Reading an antibody interface with a YqcC family protein

A lysine on a loop of the target stands out at this site, with both antibody chains gathered around it in the starting model. The target is a YqcC family protein from Motilimonas, possibly a single domain of it, and the binder is an antibody Fv. Every structure and binding outcome here comes from computer prediction rather than measurement.

Target: MSQALSLLTLLAQLKQSMQQAQLWQADIPSDEALSSQAPFCVDTLTFAQWLQFVFHPKLSLMAEQQMPLPSKIEVLPMAEEAFKAEAKPTADVIRIIAKIDTLLTQGAQS

Starting design: VH: EVQLVESGGGLVQPGGSLRLSCAASGFTFGGSNYHWVRQSPGKGLEWVARIISSFGFIRYADSVKGRFTISADTSKNTAYLQMNSLRAEDTAIYYCSRYDDLLGVLTEYWGQGTLVTVSS VL: DIQMTQSPILLSASVGDRVTITCRASQDIDYYVAWYQQRTNGSPRLLIYSSTNLESGVPSRFSGSRSGTDFTLTISSLQPEDIADYYCQQTRSTPYTFGAGTKVEIK

In silico complex, binder last:
């Protein structure tokens, strides 16, 4: 199975796990929050919003268009930090992120 | 061409303050992850602080918590380190680093460093 | 905090020798280790990321490996330009601690 197809499978699982954890929202963040133009980190996305509105669609597009996939990616440590205080169950979300990190970094050597 | 340029180092008395700047150029928008790392003869390399500008996620080494403040201005592609209540043990070369791709903690690009000397 | 115990502190070798530097993490950190080279009066330079991946532009004589919590940087055939200090760093969780460093010199 190609790295791109494997990534699309994991991204679908990421969405599903975020929906099950109630971390996938229906409302779209403001244009200001999505643009990351706010100075000194004011009015920025939450990590869950970044996963849903930046990370997931960007990687999906790259895989669908067979663009080069990033190999220097370490989202898992960030996810664990971001979700440390999260009351909702994040274990499955974190597990899928770990698989995405491994797929992209350990598959890049071939 | 990717460049990081630190500035604002200098000589300061204990208890004083300095503000370091890290001007970035040649980077594309997104994935802005700035680190400050310092190096001294007795301690080698020591990670000091990190900011993920997209989320405002900030972390500090215990040795600088409450004294140092990291910030970033994405419109200027610049990160800052405000250093207050400086101590002799803060004497070091301070490096700024940035990761240009999607989220990660890897330090892909390093500046030349700026020397901070804290001495009476 | 995660400690990175780096050895040796000083390594003297001849040109052409195989050189091995080791870091041991104080707990499981998966593959989240980076290796850096720092030449005299220079800034650190990324050599290896994710424990085994070679950074672009780094000579192929450099490699990284992992066995559990033991991480290794290898220079297959030491060259004069490889005289430098070498550092490991764990990137698994803050604080992102460095090893104490290894000074590599030509004897």
């Amino acid at each position: 199975m190609s790295q791109a197809l494997s990534l699309l499978t994991l991204l679908a699982q990421l969405k599903q796990s975020m929906q099950q954890a109630q971390l996938w929202q229906a409302d779209i963040p403001s244009d200001e929050a999505l643009s990351s133009q706010a100075p000194f980190c004011v009015d920025t996305l939450t990590f869950a919003q970044w996963l849903q509105f930046v990370f997931h669609p960007k990687l999906s597009l790259m895989a669908e268009q067979q663009m080069p996939l990033p190999s220097k990616i370490e989202v898992l440590p960030m996810a664990e930090e971001a979700f440390k205080a999260e009351a909702k169950p994040t274990a499955d979300v974190i597990r899928i992120i770990a698989k995405i990190d491994t797929l992209l970094t350990q598959g890049a050597q071939s | 061409e990717v460049q990081l340029v630190e500035s604002g180092g200098g000589l300061v008395q204990p208890g004083g303050s300095l503000r370091l700047s890290c001007a970035a150029s040649g980077f594309t928008f997104g994935g802005s992850n700035y680190h400050w790392v310092r190096q001294s003869p007795g301690k080698g390399l020591e990670w000091v602080a990190r900011i993920i500008s997209s989320f405002g996620f900030i972390r500090y080494a215990d040795s600088v918590k409450g004294r140092f403040t990291i910030s970033a201005d994405t419109s200027k592609n610049t990160a800052y380190l405000q250093m207050n209540s400086l101590r002799a043990e803060d004497t070091a070369i301070y490096y700024c680093s940035r990761y240009d791709d999607l989220l990660g903690v890897l330090t892909e690009y390093w500046g030349q460093g700026t020397l901070v000397t804290v001495s009476s | 905090d995660i400690q990175m115990t780096q050895s040796p502190i000083l390594l003297s070798a001849s040109v052409g020798d195989r050189v091995t530097i080791t870091c041991r993490a104080s707990q499981d950190i998966d593959y989240y280790v980076a290796w850096y080279q720092q030449r005299t009066n220079g800034s650190p330079r990324l050599l290896i990321y994710s424990s085994t991946n070679l950074e672009s532009g780094v000579p192929s004589r450099f490699s990284g490996s992992r066995s559990g919590t033991d991480f290794t940087l290898t220079i297959s055939s030491l060259q004069p330009e490889d005289i430098a200090d070498y550092y490991c760093q764990q990137t698994r969780s803050t604080p992102y601690t460095f090893g104490a460093g290894t000074k590599v010199e030509i004897k």

Numbering is sequential along each chain. Binder residues carry HC (heavy chain) or LC (light chain), and unprefixed residues are the target's. The template is the best design so far, and it changes only when a trial beats it.

1. HC Ser54 in CDR-H2 hydrogen-bonds through backbone contacts to Thr44 and Leu45, and HC Tyr99 in CDR-H3 bonds to the Lys72 backbone. If HC Ser54 to Gln and HC Tyr99 to Arg are introduced, the prediction is a large impairment. No reliable pose emerges, so contacts cannot explain why.

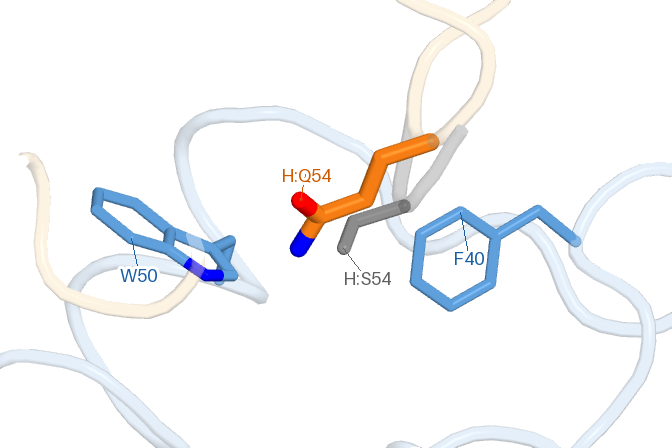
HC Ser54 to Gln near Phe40 and Trp50, with the old side chain gray, the new one orange and target residues blue. Dashes in these pictures mark polar contacts in a single prediction; only those that persist from model to model count as bonds in the text.

2. The mutations are HC Gly56 to Asp, HC Leu106 to Arg, LC Tyr32 to Asn and LC Tyr96 to Arg. HC Gly56 grazes Thr44, and LC Tyr96 grazes Glu81. HC Leu106 rests on Lys72 and Glu74, while LC Tyr32 covers Glu74, Leu76 and Pro77 and bonds to Asp101. With these mutations, predicted binding weakens. The antibody docks differently, putting HC Arg106 on Gln37 and LC Arg96 on Ser35. Losing the leucine and ring packing may unseat it.

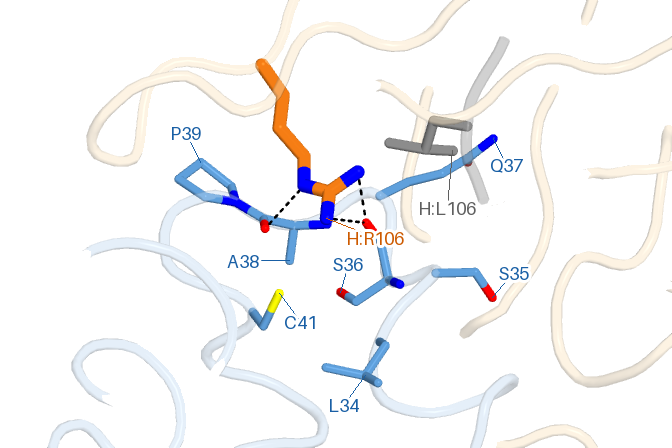
HC Leu106 to Arg with target residues Leu34 to Pro39 and Cys41, the two models superimposed.

3. This trial combines HC Phe29 to Ser, HC Tyr99 to Arg, HC Leu103 to Trp and HC Val105 to Ile. HC Phe29 has no stable contact, HC Tyr99 holds the Lys72 backbone, HC Leu103 pairs backbones with Glu74, and HC Val105 brushes Glu74 and Met78. Relative to the template, the variant is predicted to bind far worse. Its placement is too uncertain to reveal a cause.

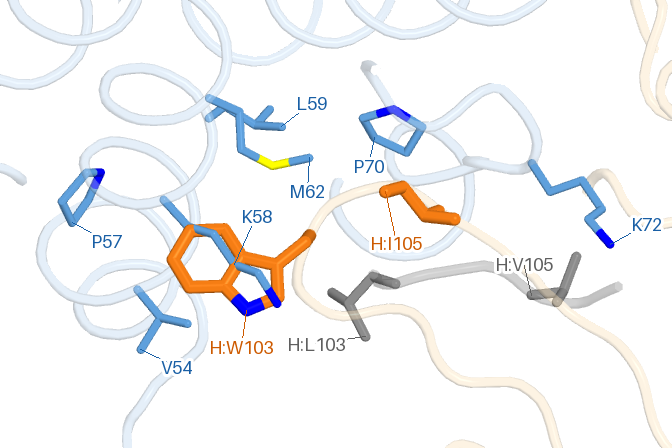
HC Leu103 to Trp and HC Val105 to Ile, overlaid on the template's pose near Lys58, Leu59 and Pro70.

4. Here it is HC Tyr99 to His, HC Leu103 to Trp, HC Val105 to Ile and LC Ser51 to Ala being evaluated. The HC residues meet Lys72, Glu74 and Met78 as before, and LC Ser51 has no lasting contact. The result is a much looser predicted binder, again without a trustworthy pose.

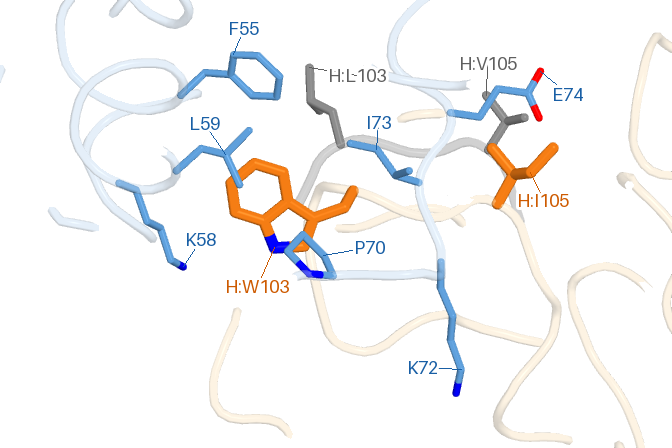
HC Leu103 to Trp and HC Val105 to Ile near Phe55, Lys58, Ile73 and Glu74.

5. If just HC Tyr99 to Arg and HC Leu103 to Trp are introduced, at the residues bonding to the Lys72 and Glu74 backbones, computed binding is severely impaired. The pose is unresolved. The other mutations of trial 3 are therefore not needed for such a drop.

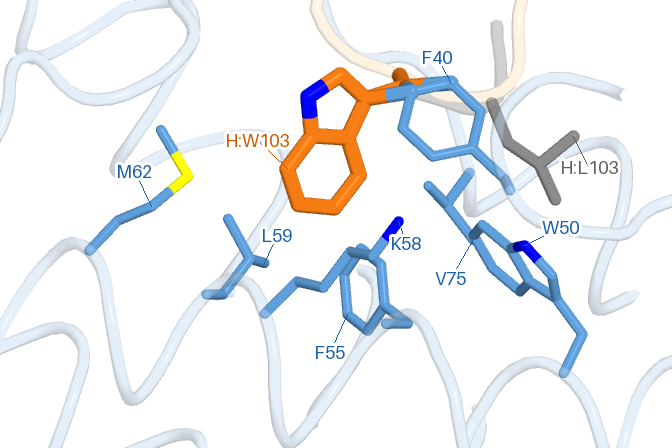
HC Leu103 to Trp near Trp50, Phe55, Lys58 and Leu59.

6. HC Leu102 sits against Trp50, Phe55 and Lys58, and LC Thr52 skims Gln106 and Gln109. With HC Leu102 to Val and LC Thr52 to His, modelled binding weakens. The histidine bonds to Gln106, but the valine only just reaches Trp50, and HC Leu103 loses its pairing with Glu74. A shorter side chain may underfill this largely hydrophobic patch.

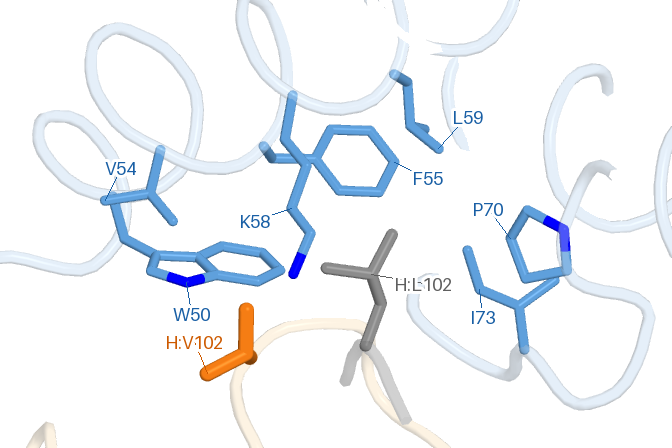
HC Leu102 to Val near Trp50, Phe55 and Lys58.

7. The mutations are HC Ser54 to Gln, HC Tyr99 to Arg, HC Leu103 to Trp and HC Thr107 to Pro. The first three sites bond to Thr44/Leu45, Lys72 and Glu74 respectively, while HC Thr107 has no stable contact. Relative to the template, this design is predicted to bind far better, and all four mutations carry forward. HC Trp103 nestles among Trp50, Phe55, Lys58, Leu59, Pro70 and Ile73, keeping the Glu74 pairing. HC Gln54 still holds Leu45, HC Arg99 holds Lys72, and the backbones of HC Val105 and HC Leu106 now bond to Glu74. Given trials 1 and 5, HC Pro107 may shape CDR-H3 so the tryptophan fits, though it neither contacts the target steadily nor is tested alone.

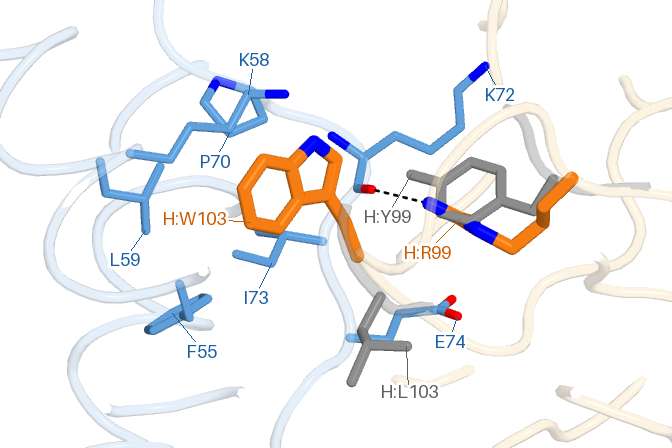
HC Leu103 to Trp and HC Tyr99 to Arg near Phe55, Leu59, Lys72 and Glu74.

8. Under evaluation are HC Gln54 to Asn, at the Leu45 backbone pairing, and HC Leu106 to Gly, which lies on Lys72 and bonds to Glu74. The result is a much looser predicted binder than the template. The pose shifts, HC Asn54 meets Cys41, and HC Gly106 disengages. Glycine's flexibility may loosen CDR-H3, since HC Val105 also releases Glu74.

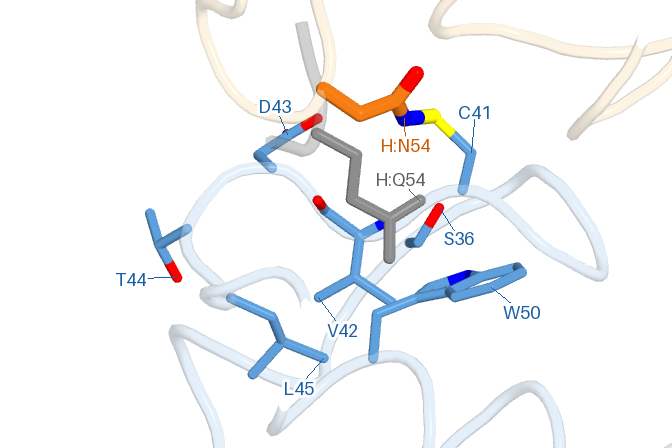
HC Gln54 to Asn near Cys41, Thr44 and Leu45.

9. HC Gly104 lightly touches Glu74 and Met78, and LC Tyr32 spans Glu74, Leu76, Pro77 and Asp101. If HC Gly104 to Ala and LC Tyr32 to Asp are introduced, the predicted verdict is a large impairment. In a shifted pose, the alanine presses on Ile73 and Glu74, the aspartate holds nothing, and HC Phe55 leaves Phe47 and Trp50. As in trial 2, the missing ring may matter, and aspartate is a poor match for these acidic neighbors.

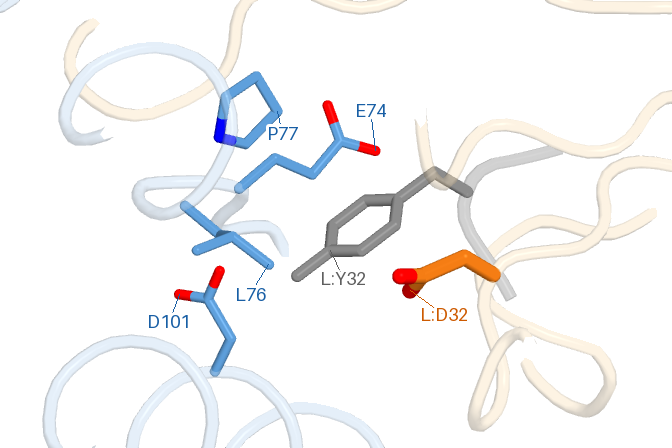
LC Tyr32 to Asp near Glu74, Leu76, Pro77 and Asp101.

10. This trial makes HC Arg50 to Pro, HC Leu106 to Tyr, LC Tyr31 to Ile and LC Thr52 to Tyr. In order, the old residues form a salt bridge with Glu81, hold Lys72 and Glu74, bond to Thr102, and graze Gln106. With these mutations, computed binding weakens. HC Tyr106 leans on Glu74 and LC Tyr52 on Gln109, but that packing apparently cannot replace the lost salt bridge and Thr102 hydrogen bonds.

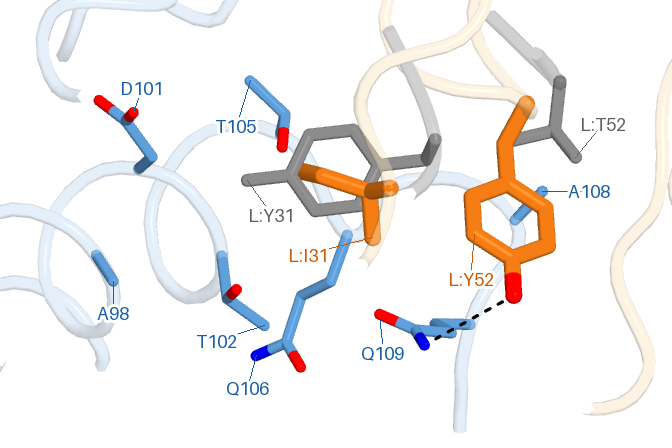
LC Tyr31 to Ile and LC Thr52 to Tyr near Thr102, Gln106 and Gln109.

11. HC Gly104 to Arg and HC Leu106 to Phe alter residues lying beside Glu74 and Met78, and against Lys72 and Glu74, respectively. Relative to the template, predicted binding is far worse. No dependable pose forms, so crowding is only a guess.

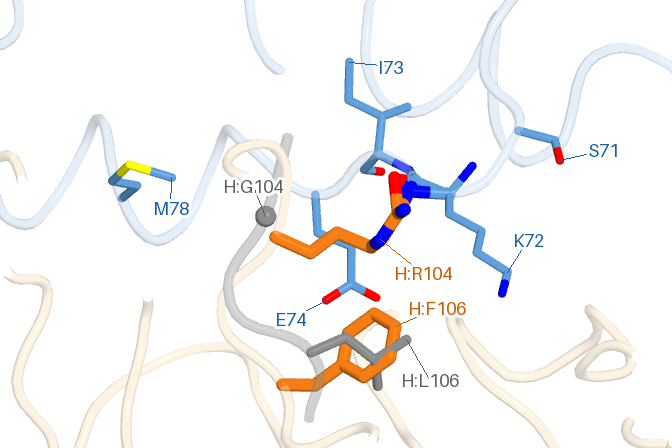
HC Gly104 to Arg and HC Leu106 to Phe near Lys72, Glu74 and Met78.

12. Next to be evaluated are HC Arg99 to Ile, at the Lys72 backbone bond, and HC Leu102 to Ile, against Trp50. The result is a looser predicted binder. HC Ile102 still meets Trp50, but HC Ile99 scarcely reaches Lys72. Its side chain cannot hydrogen-bond, which may explain the drop.

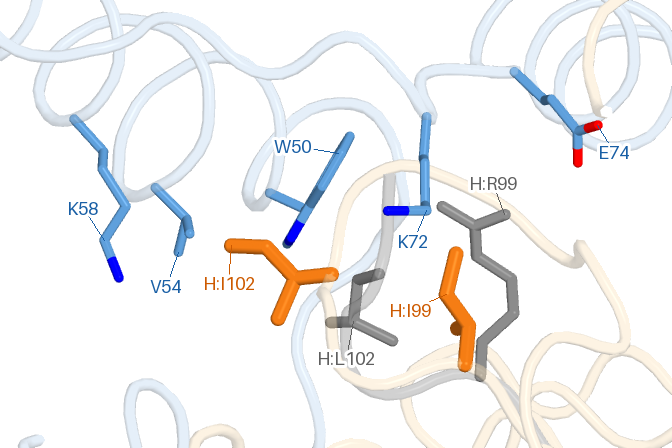
HC Leu102 to Ile and HC Arg99 to Ile near Trp50, Lys72 and Glu74.

13. HC Arg99 bonds to Lys72, and HC Gly104 skirts Glu74 and Met78. If HC Arg99 to Tyr and HC Gly104 to Asp are introduced, modelled binding is strongly impaired. Neither new residue keeps a stable contact, and HC Val105 lets go of Glu74. Since alanine and arginine also accompany losses, HC position 104 may tolerate little besides glycine.

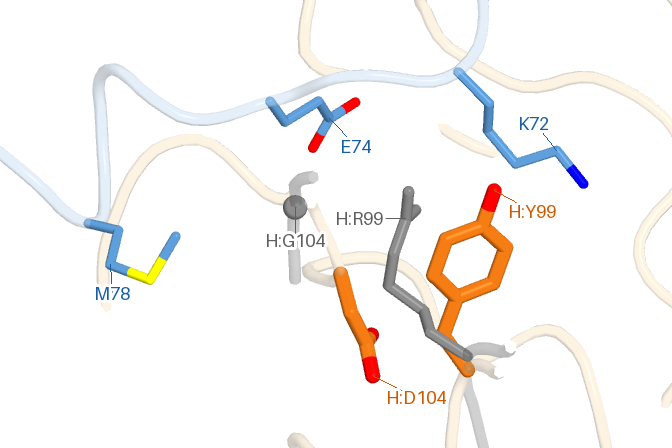
HC Arg99 to Tyr and HC Gly104 to Asp near Lys72, Glu74 and Met78.

14. HC Phe57 lies across Phe47, Met78, Glu81 and Ala82, while framework LC Tyr49 covers Ser71 and Lys72 and bonds to Ser71. With HC Phe57 to Met and LC Tyr49 to Phe, predicted binding improves, and both join the template. The methionine keeps Met78, Glu81 and Ala82, and the phenylalanine keeps its packing without the hydrogen bond. HC Ile52 regains Met78, and HC Arg99 gains a salt bridge with Glu74. A flexible methionine may let the interface settle, though neither mutation is isolated.

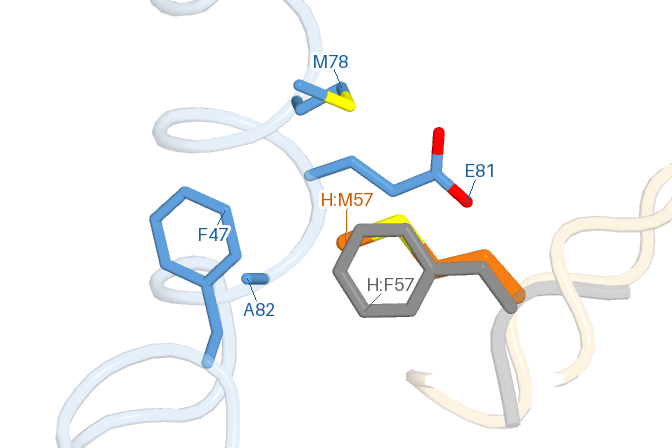
HC Phe57 to Met near Phe47, Met78, Glu81 and Ala82.

15. The mutations are HC Arg50 to Asn, HC Met57 to Tyr, LC Glu55 to Trp and LC Arg92 to Ile. HC Met57 rests on Met78, Glu81 and Ala82, and the other three form salt bridges with Glu81, Lys72 and Glu80 respectively. Relative to the template, the variant is predicted to bind worse. HC Tyr57 retains only Glu81, and LC Trp55 leans on Lys72. Those salt bridges all vanish, a likely cause.

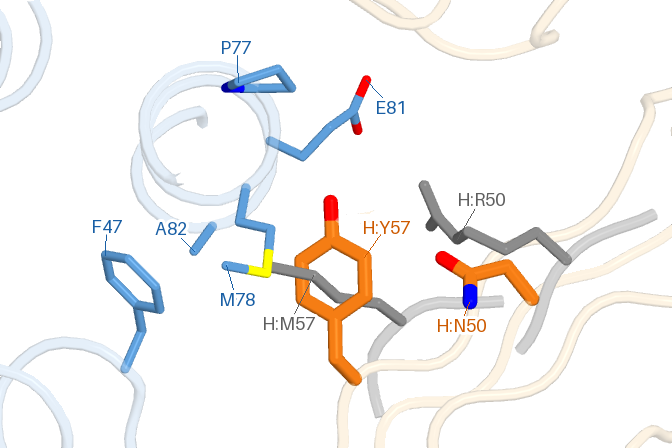
HC Met57 to Tyr and HC Arg50 to Asn near Met78, Glu81 and Ala82.

The best design comes from trial 14, with a confidently modelled interface and far better predicted binding than the start. It carries HC Gln54, HC Met57, HC Arg99, HC Trp103, HC Pro107 and LC Phe49.

Final design: VH: EVQLVESGGGLVQPGGSLRLSCAASGFTFGGSNYHWVRQSPGKGLEWVARIISQFGMIRYADSVKGRFTISADTSKNTAYLQMNSLRAEDTAIYYCSRRDDLWGVLPEYWGQGTLVTVSS VL: DIQMTQSPILLSASVGDRVTITCRASQDIDYYVAWYQQRTNGSPRLLIFSSTNLESGVPSRFSGSRSGTDFTLTISSLQPEDIADYYCQQTRSTPYTFGAGTKVEIK

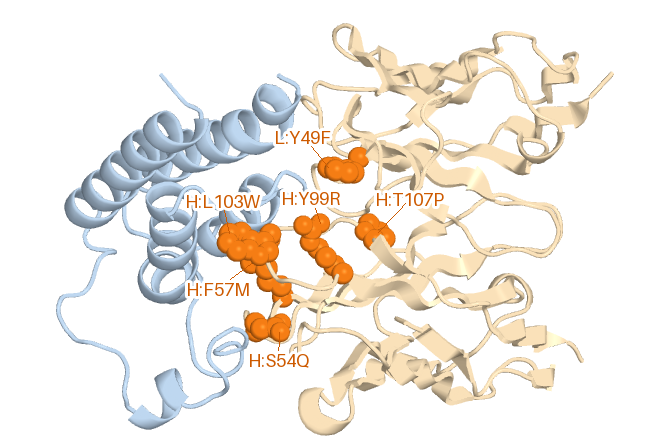
The final complex, with the target pale blue, the binder pale orange and side chains differing from the start as orange spheres.

The predictions favor a CDR-H3 that bonds along Lys72 and Glu74 and places a large aromatic, HC Trp103, against Lys58, Leu59 and Ile73. That tryptophan helps only in the combination including HC Pro107. Nonpolar HC Phe55, HC Met57 and HC Leu102 cover Phe47, Trp50 and Met78, while LC Tyr31 and LC Tyr32 offer rings and hydroxyls to Asp101 and Thr102. Charges are best matched, with arginines (HC Arg99, LC Arg92, HC Arg50) facing Glu74, Glu80 and Glu81, and glutamates (HC Glu108, LC Glu55) facing Lys72. The predictions disfavor removing those salt bridges, shrinking LC Tyr32, enlarging HC Gly104 or replacing HC Leu102 or HC Leu106, though each warning rests on mutations made in combination.